Researcher: The target is an anti-anti-sigma factor from a Magnetococcales bacterium, or possibly one domain of it: MIKLNEQGNGSYEIVLSKSFDFENLNDFKTYLQKVTEDKAKQLSINFGQVEYIDSSALGMLMLAKHETDMSHCELRLCNVKNGHAKDVLHLVKFNQLFTIQES

The starting binder is a nanobody, numbered sequentially rather than by an antibody scheme: QVQLVESGGGLVQPGGSLRLSCAASGFTFSSALMNWYRQVPGQGLEWVTSILSSGFPNYADSVKGRFTVSRDNPKSTVSLQMNSLKPEDTGVYYCMAILFTRPITQHWGQGTQVTVSS

Predicted complex (target, then binder):
């Protein structure tokens, strides 16, 4: 289950689960809406536990980019480690669209 | 069995346009990530563009503003409109599908030749 953390000073973090897929869509949209409604300055999406992503995950990341761009919120993908998720992000060239902090 | 068949390549002068098409079969097209790659003489395989199942496109810097990718999910086709073509765009263009199986799989077409020459 994915989680939203308020980190203070206008910073938020969405902590992703082991599988980041279609089943996370409703929670992800809800968290993203709160982040933008609160006028967050920074949003981090934490991939530290992620082992699998699907096509819906890519769509959710694009939604986050659009919404944070519109609200002038800095978006980062963090704790992206070697494995399936990193390989997919690089294969689709999301490393050119997103600020990715790899571990 | 997955099949990807590219068409629409040819010889064109610099500044010209071509439209490539990729006909897909043997998989759920609407859920696949579709891509165009090219093999440029003397350079390895180069990514050109991707289009998500939602229709959201992403482009290599070298083609932004000149190339437009689109998909028609009901017809299981991906198209690449190439405008303002340059000699450095010469190569064999491949359609590639990423299927989100476990593990993911990649499937390639046979390619179509694009030659930009005066």
């Amino acid at each position: 289950m994915i989680k939203l953390n308020e980190q203070g000073n206008g910073s938020y973090e969405i902590v992703l689960s082991k599988s980041f897929d279609f089943e996370n869509l409703n929670d992800f949209k809800t968290y993203l809406q709160k982040v933008t409604e609160d006028k967050a300055k920074q949003l981090s999406i934490n991939f530290g536990q992620v082992e699998y992503i699907d096509s819906s995950a890519l769509g959710m990341l694009m939604l986050a980019k659009h919404e944070t761009d519109m609200s002038h919120c800095e978006l980062r993908l963090c704790n992206v480690k070697n494995g399936h998720a990193k390989d997919v992000l690089h294969l689709v060239k999301f490393n050119q669209l997103f600020t990715i902090q790899e571990s | 069995q997955v099949q990807l068949v590219e068409s629409g390549g040819g010889l064109v002068q610099p500044g010209g346009s071509l439209r490539l098409s990729c006909a897909a079969s043997g998989f759920t097209f609407s859920s696949a990530l579709m891509n165009w790659y090219r093999q440029v003489p003397g350079q390895g395989l180069e990514w050109v563009t991707s289009i998500l199942s939602s229709g959201f496109p992403n482009y290599a810097d070298s083609v932004k503003g000149r190339f437009t990718v689109s998909r028609d999910n009901p017809k299981s086709t991906v198209s690449l409109q190439m405008n303002s073509l340059k000699p450095e765009d010469t190569g064999v263009y491949y359609c590639m599908a990423i299927l989100f199986t476990r593990p993911i799989t990649q499937h390639w077409g046979q390619g179509t030749q694009v030659t930009v020459s005066s």

What is the site like?

Modeller: It is largely helical. The target presents hydrophobic L58, M62, L63, V88, L91, V92, F94 and L97, along with S55, G59, H66, H84 and Q96. Its loops add Y52, I53, D54 and K93. Every structure and effect here comes from a computed assessment of the interface, not from measurement.

Researcher: The first candidate is F100Y, in the binder's CDR3. F100 lies against the target's D54, S55, L58 and V88, and its backbone hydrogen-bonds to target Y52. What happens?

Modeller: The change is predicted to be very harmful, and no reliable binding pose emerges. Tyrosine adds only a hydroxyl, so this spot may lack room or a partner for that polar group.

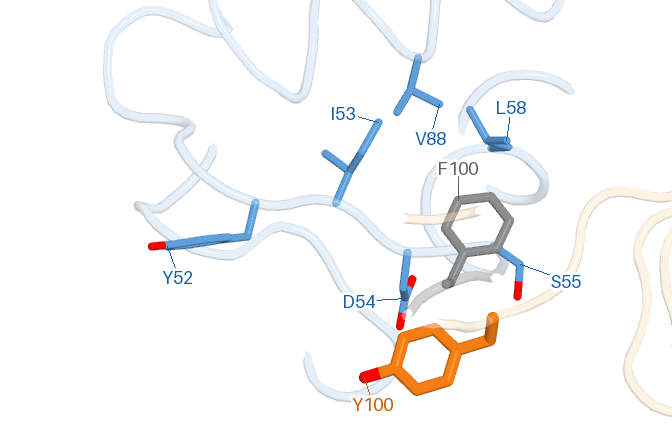
F100Y near target Y52, D54, S55, L58 and V88, with the old side chain gray, the new one orange and target residues blue. Here and below, any dashes link polar atoms that lie close in one sampled model; a bond that most other predictions lack is treated as absent in the text.

Researcher: What about L52F with Q106D? The binder's L52, in CDR2, touches target L58 and F94, and Q106, in CDR3, touches target L91.

Modeller: The modelled interface deteriorates sharply, leaving the binder's placement uncertain. A bulkier ring or a charge beside leucine could be responsible.

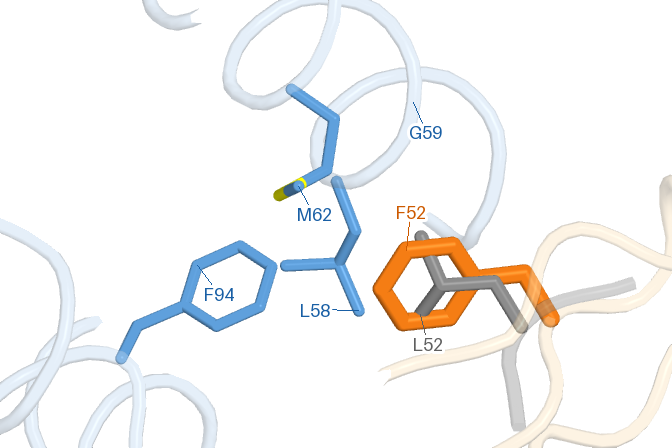
L52F near target L58, G59, M62 and F94.

Researcher: And N58D with F100L? The binder's N58, in CDR2, contacts target L97, while F100 sits by target D54, S55, L58 and V88.

Modeller: Predicted affinity is much lower, with no dependable pose. The pair puts a charge by a hydrophobic residue and removes an aromatic ring, and either might be costly.

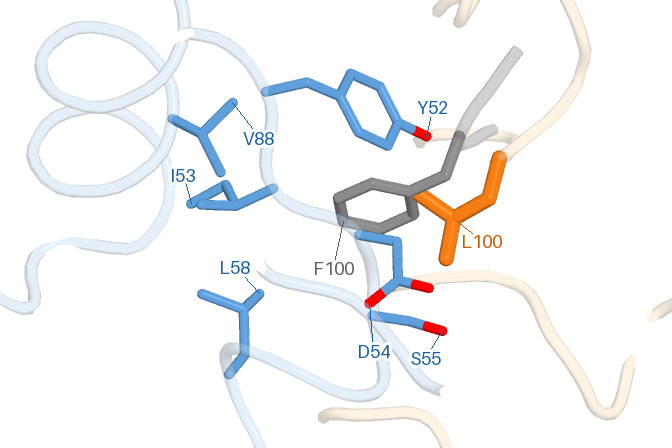
F100L, laid onto the earlier design's pose, near target D54, S55, L58 and V88.

Researcher: Next is N58M with I104D. N58 touches target L97, and I104, in CDR3, touches target V88.

Modeller: The predicted effect is negative, and the pose is uncertain. Aspartate seems a poor neighbour for valine, but methionine's share cannot be separated out.

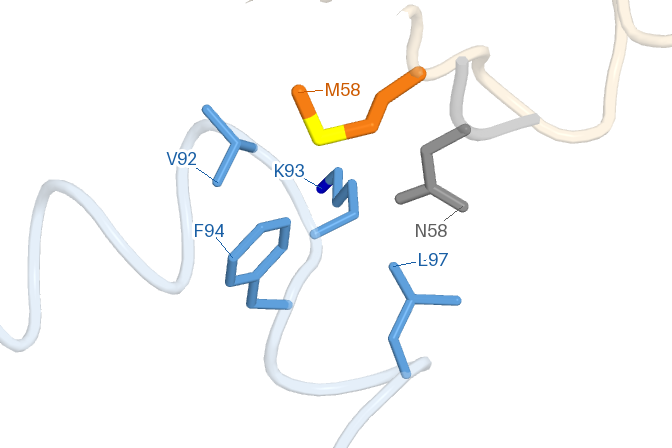
N58M near target V92, K93, F94 and L97.

Researcher: What does N58Y do alone, replacing that same contact with target L97?

Modeller: The modelled interface improves greatly, and this becomes the current lead. The binder's Y58 reaches target M62, F94 and L97 and hydrogen-bonds to the backbone of V92. The ring probably covers the hydrophobic patch while the hydroxyl anchors it. Elsewhere, framework Y37 gains contact with target K93, while F100 loses its backbone hydrogen bond and I104 leaves target V88.

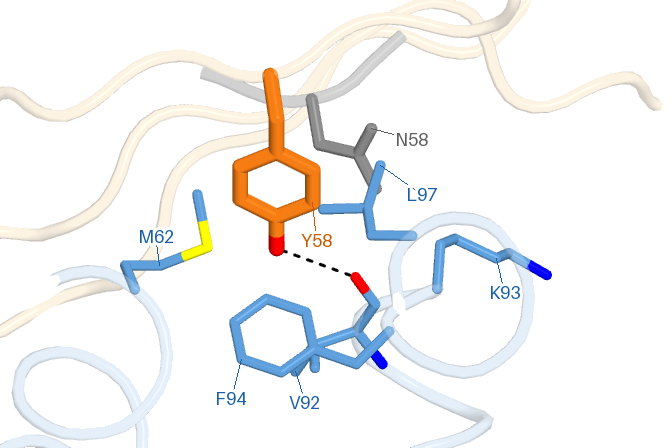
N58Y near target M62, V92, F94 and L97.

Researcher: On that lead, how about L52G with Y58H? The binder's L52 now touches target L58 and M62, and Y58 has the contacts just described.

Modeller: That is predicted to be strongly deleterious, and the binder finds no settled position. Glycine removes a hydrophobic side chain and histidine is shorter and more polar than tyrosine, so both could weaken the packing.

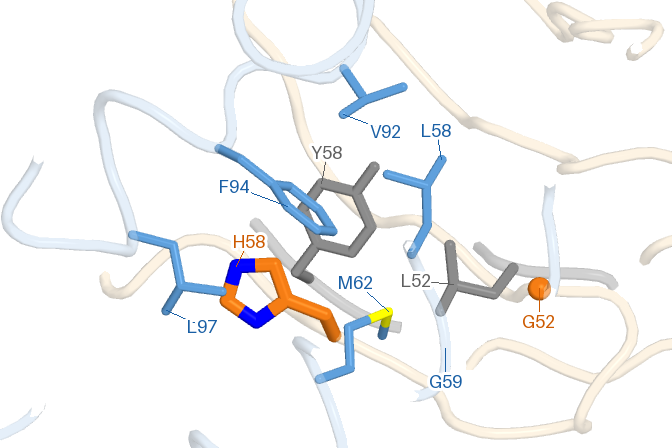
Y58H and L52G near target L58, M62, V92, F94 and L97.

Researcher: Then P57T with Q106R. P57, in CDR2, has no persistent target contact, and Q106 touches target L91.

Modeller: The pair is predicted to be helpful, and both changes enter the current lead. T57 only grazes target M62, and R106 keeps the contact with L91. Such similar contacts do not explain the gain or show which change supplies it.

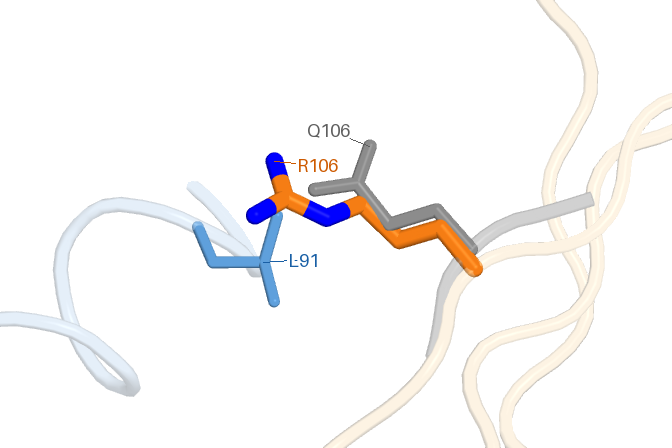
Q106R beside target L91.

Researcher: What about the reversal, Y58N? In this lead the tyrosine touches target V92, F94 and L97 and bonds to the V92 backbone.

Modeller: Predicted affinity is far lower. Asparagine merely brushes target V92, K93 and L97. The binder's L52 loses target M62, and F100 loses target L58. Hydrogen bonds appear from binder S53 to target S55 and from the F100 backbone to target Y52, but apparently cannot replace the tyrosine.

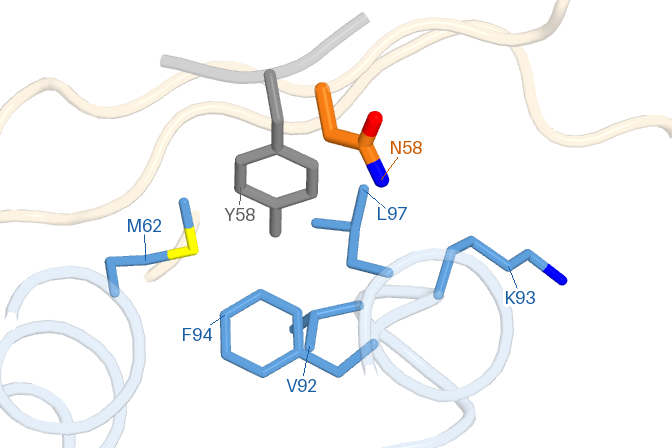
Y58N near target V92, K93, F94 and L97.

Researcher: Consider L52S with S53L, both in CDR2. L52 meets target L58 and M62, while S53 hardly reaches target S55.

Modeller: The predicted effect is strongly negative. L53 rests against target S55, but S52 makes no lasting contact. Moving the leucine along by one position probably trades hydrophobic partners for a less suitable polar one.

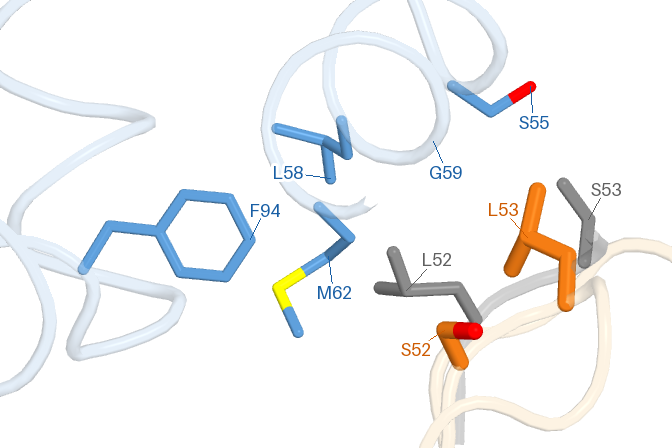
L52S and S53L near target S55, L58 and M62.

Researcher: And I98W, in CDR3, where isoleucine contacts target L91?

Modeller: It is predicted to be very harmful. Tryptophan still touches L91, but the binder's R106 no longer does, suggesting that the large ring crowds out its neighbour.

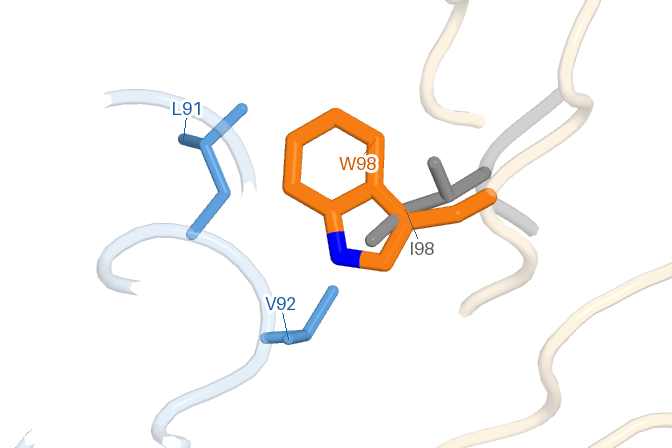
I98W near target L91 and V92.

Researcher: How does I104K fare? In the current lead, I104 lies against target H84.

Modeller: The modelled interface deteriorates. Lysine contacts target V88 and L91 instead, where its charge may be poorly accommodated.

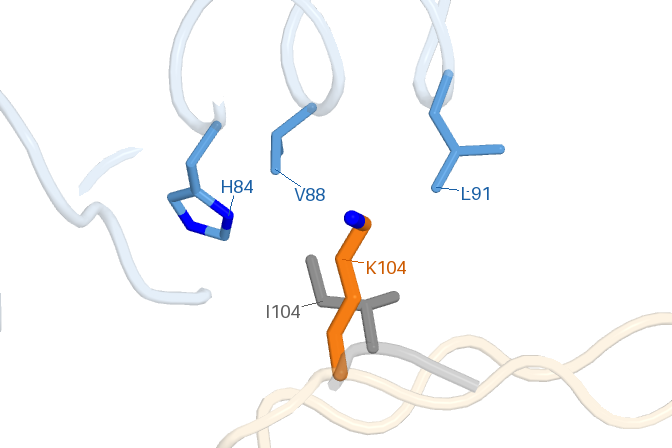
I104K near target H84, V88 and L91.

Researcher: What about R102F, in CDR3, where arginine touches target Y52?

Modeller: The change is predicted to be neutral, so the lead stays. Phenylalanine forms no consistent contact, which suggests that the arginine's contact contributes little.

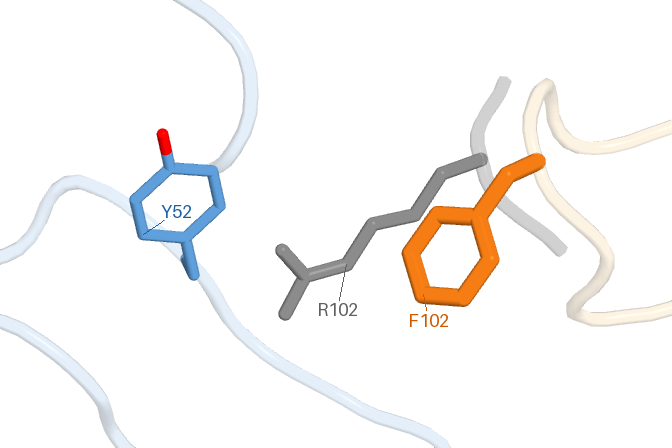
R102F beside target Y52.

Researcher: Next, Y58T with F100L. Y58 bonds to target V92 and touches F94 and L97, while F100 touches target D54, S55 and L58.

Modeller: Predicted affinity is much lower. Threonine retains only target L97, and L100 touches target D54, S55 and V88. The binder's L33 shifts from target V92 to L58, its L52 loses M62, and its S53 bonds to S55. Losing tyrosine could account for much of this, though the leucine's effect is not isolated.

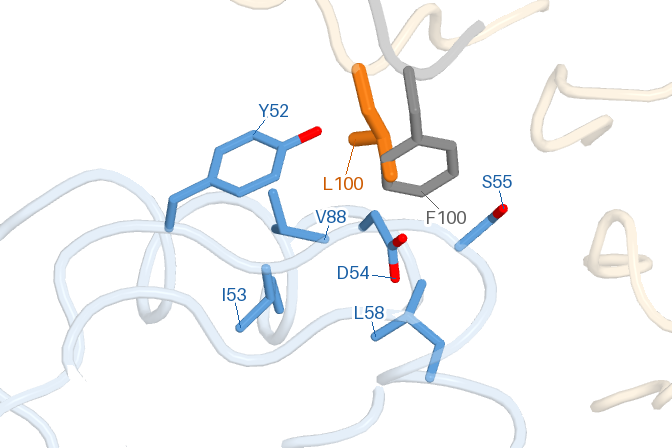
F100L near target D54, S55, L58 and V88.

Researcher: And S53G with Y58N? S53 lightly touches target S55, and Y58 engages target V92, F94 and L97.

Modeller: The pair is predicted to be highly deleterious. Glycine has no stable contact, and asparagine keeps only target L97. The binder's L52 again loses target M62, while F100 regains its backbone bond. Y58N alone is already costly in the predictions, so this says little about glycine.

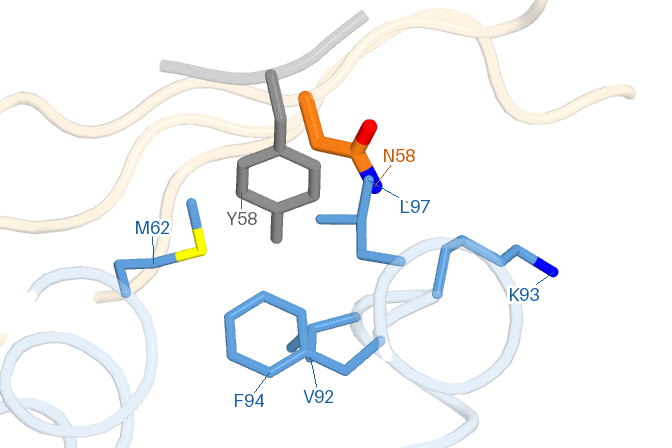
Y58N near target M62, V92, F94 and L97.

Researcher: How about L52F with F56W? L52 contacts target L58 and M62, and F56, also in CDR2, contacts target M62 and L63.

Modeller: The predicted effect is negative. F52 adds target F94 to its contacts, while W56 touches M62 and H66 but not L63. Two enlarged side chains may compete for space around M62.

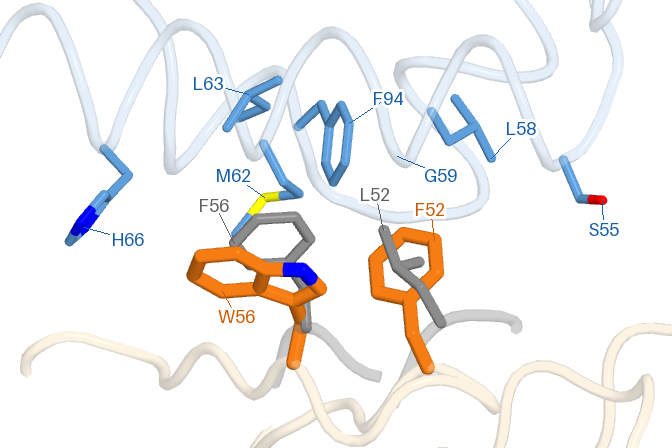
L52F and F56W near target L58, M62, L63, H66 and F94.

Researcher: Then F100P with R106E. F100 lies against target D54, S55 and L58, and R106 against target L91.

Modeller: The modelled interface deteriorates severely, with no trustworthy pose. Proline removes the aromatic ring and constrains the loop, while glutamate reverses a charge, and either could be disruptive.

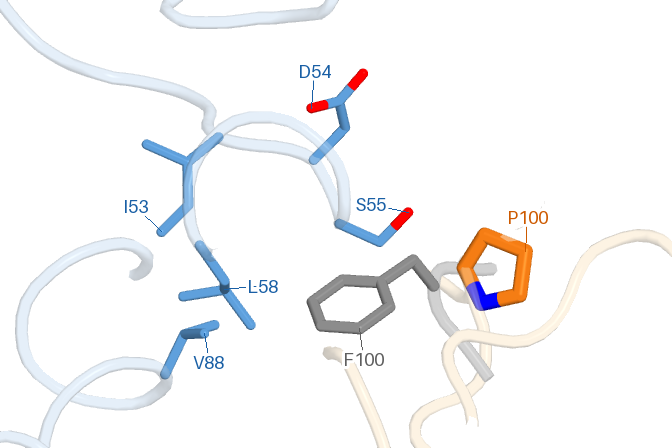
F100P near target D54, S55, L58 and V88.

Researcher: What about L33V with F56W? L33, in CDR1, touches target V92, and F56 touches target M62 and L63.

Modeller: This is predicted to be beneficial and becomes the current lead. W56 spans target G59, M62, L63 and H66, while V33 just skims target L58 and V92. The binder's S53 gains a hydrogen bond to target S55, and its L52 loses M62. Tryptophan may fit over the helix because target G59 has no side chain. Its mixed results suggest that its neighbours matter, and neither change is tested alone.

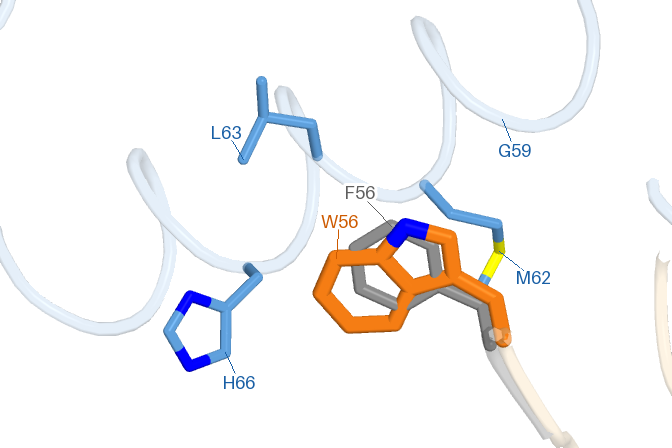
F56W near target G59, M62, L63 and H66.

Researcher: And Y58I with F100R? Y58 now touches target M62, V92, F94 and L97 and keeps its backbone bond, while F100 touches target D54, S55, L58 and V88.

Modeller: Together they are predicted to be very harmful, and the pose is unresolved. Isoleucine cannot make tyrosine's hydrogen bond, and arginine probably brings charge to a partly hydrophobic surface.

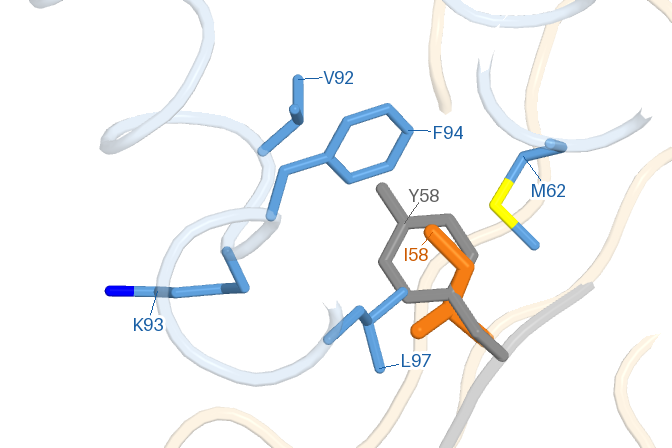
Y58I, laid onto the earlier design's pose, near target M62, V92, F94 and L97.

Researcher: What about S31P with S53R? S31, in CDR1, faintly contacts target S55, and S53 hydrogen-bonds to it.

Modeller: The pair is predicted to be harmless but no help, so the lead stays. The P31 backbone bonds to target S55, R53 grazes target S55 and S56, and binder Y37 loses target K93. One hydrogen bond may simply substitute for the other.

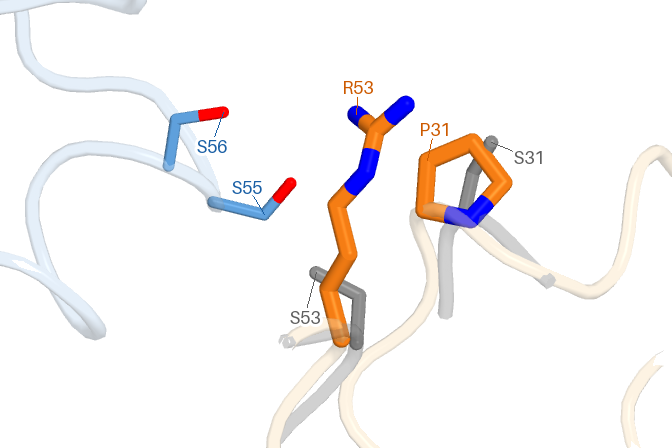
S53R and S31P near target S55 and S56.

Researcher: Which design is best overall?

Modeller: The current lead, carrying L33V, F56W, P57T, N58Y and Q106R. Its interface is confidently modelled, and its predicted affinity is far above the start's: QVQLVESGGGLVQPGGSLRLSCAASGFTFSSAVMNWYRQVPGQGLEWVTSILSSGWTYYADSVKGRFTVSRDNPKSTVSLQMNSLKPEDTGVYYCMAILFTRPITRHWGQGTQVTVSS

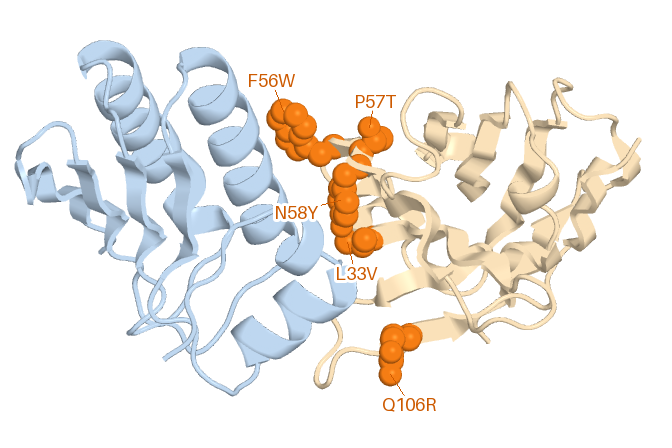
The whole final complex, with the target pale blue, the binder pale orange and side chains that differ from the start as orange spheres.

Researcher: What does this target want from a binder?

Modeller: The predictions most clearly favor tyrosine at binder position 58, covering target M62, F94 and L97 and bonding to the V92 backbone. They also favor phenylalanine at 100, against target D54, S55, L58 and V88, where even tyrosine fares badly. Leucine at 52 suits target L58, although its replacements all come paired with other changes. Tryptophan at 56 along the helix is favored together with valine at 33, and arginine at 106 together with threonine at 57. Isoleucines at 98 and 104 sit by target L91 and H84, while framework Y37 and W47 meet target K93.

Binder positions 31, 53 and 102 appear more tolerant. The predictions argue against extra bulk at 98, lysine at 104 and giving up either aromatic at 58 or 100. Every candidate that adds an acidic residue beside the target's hydrophobic surface also fares worse, though always alongside another change.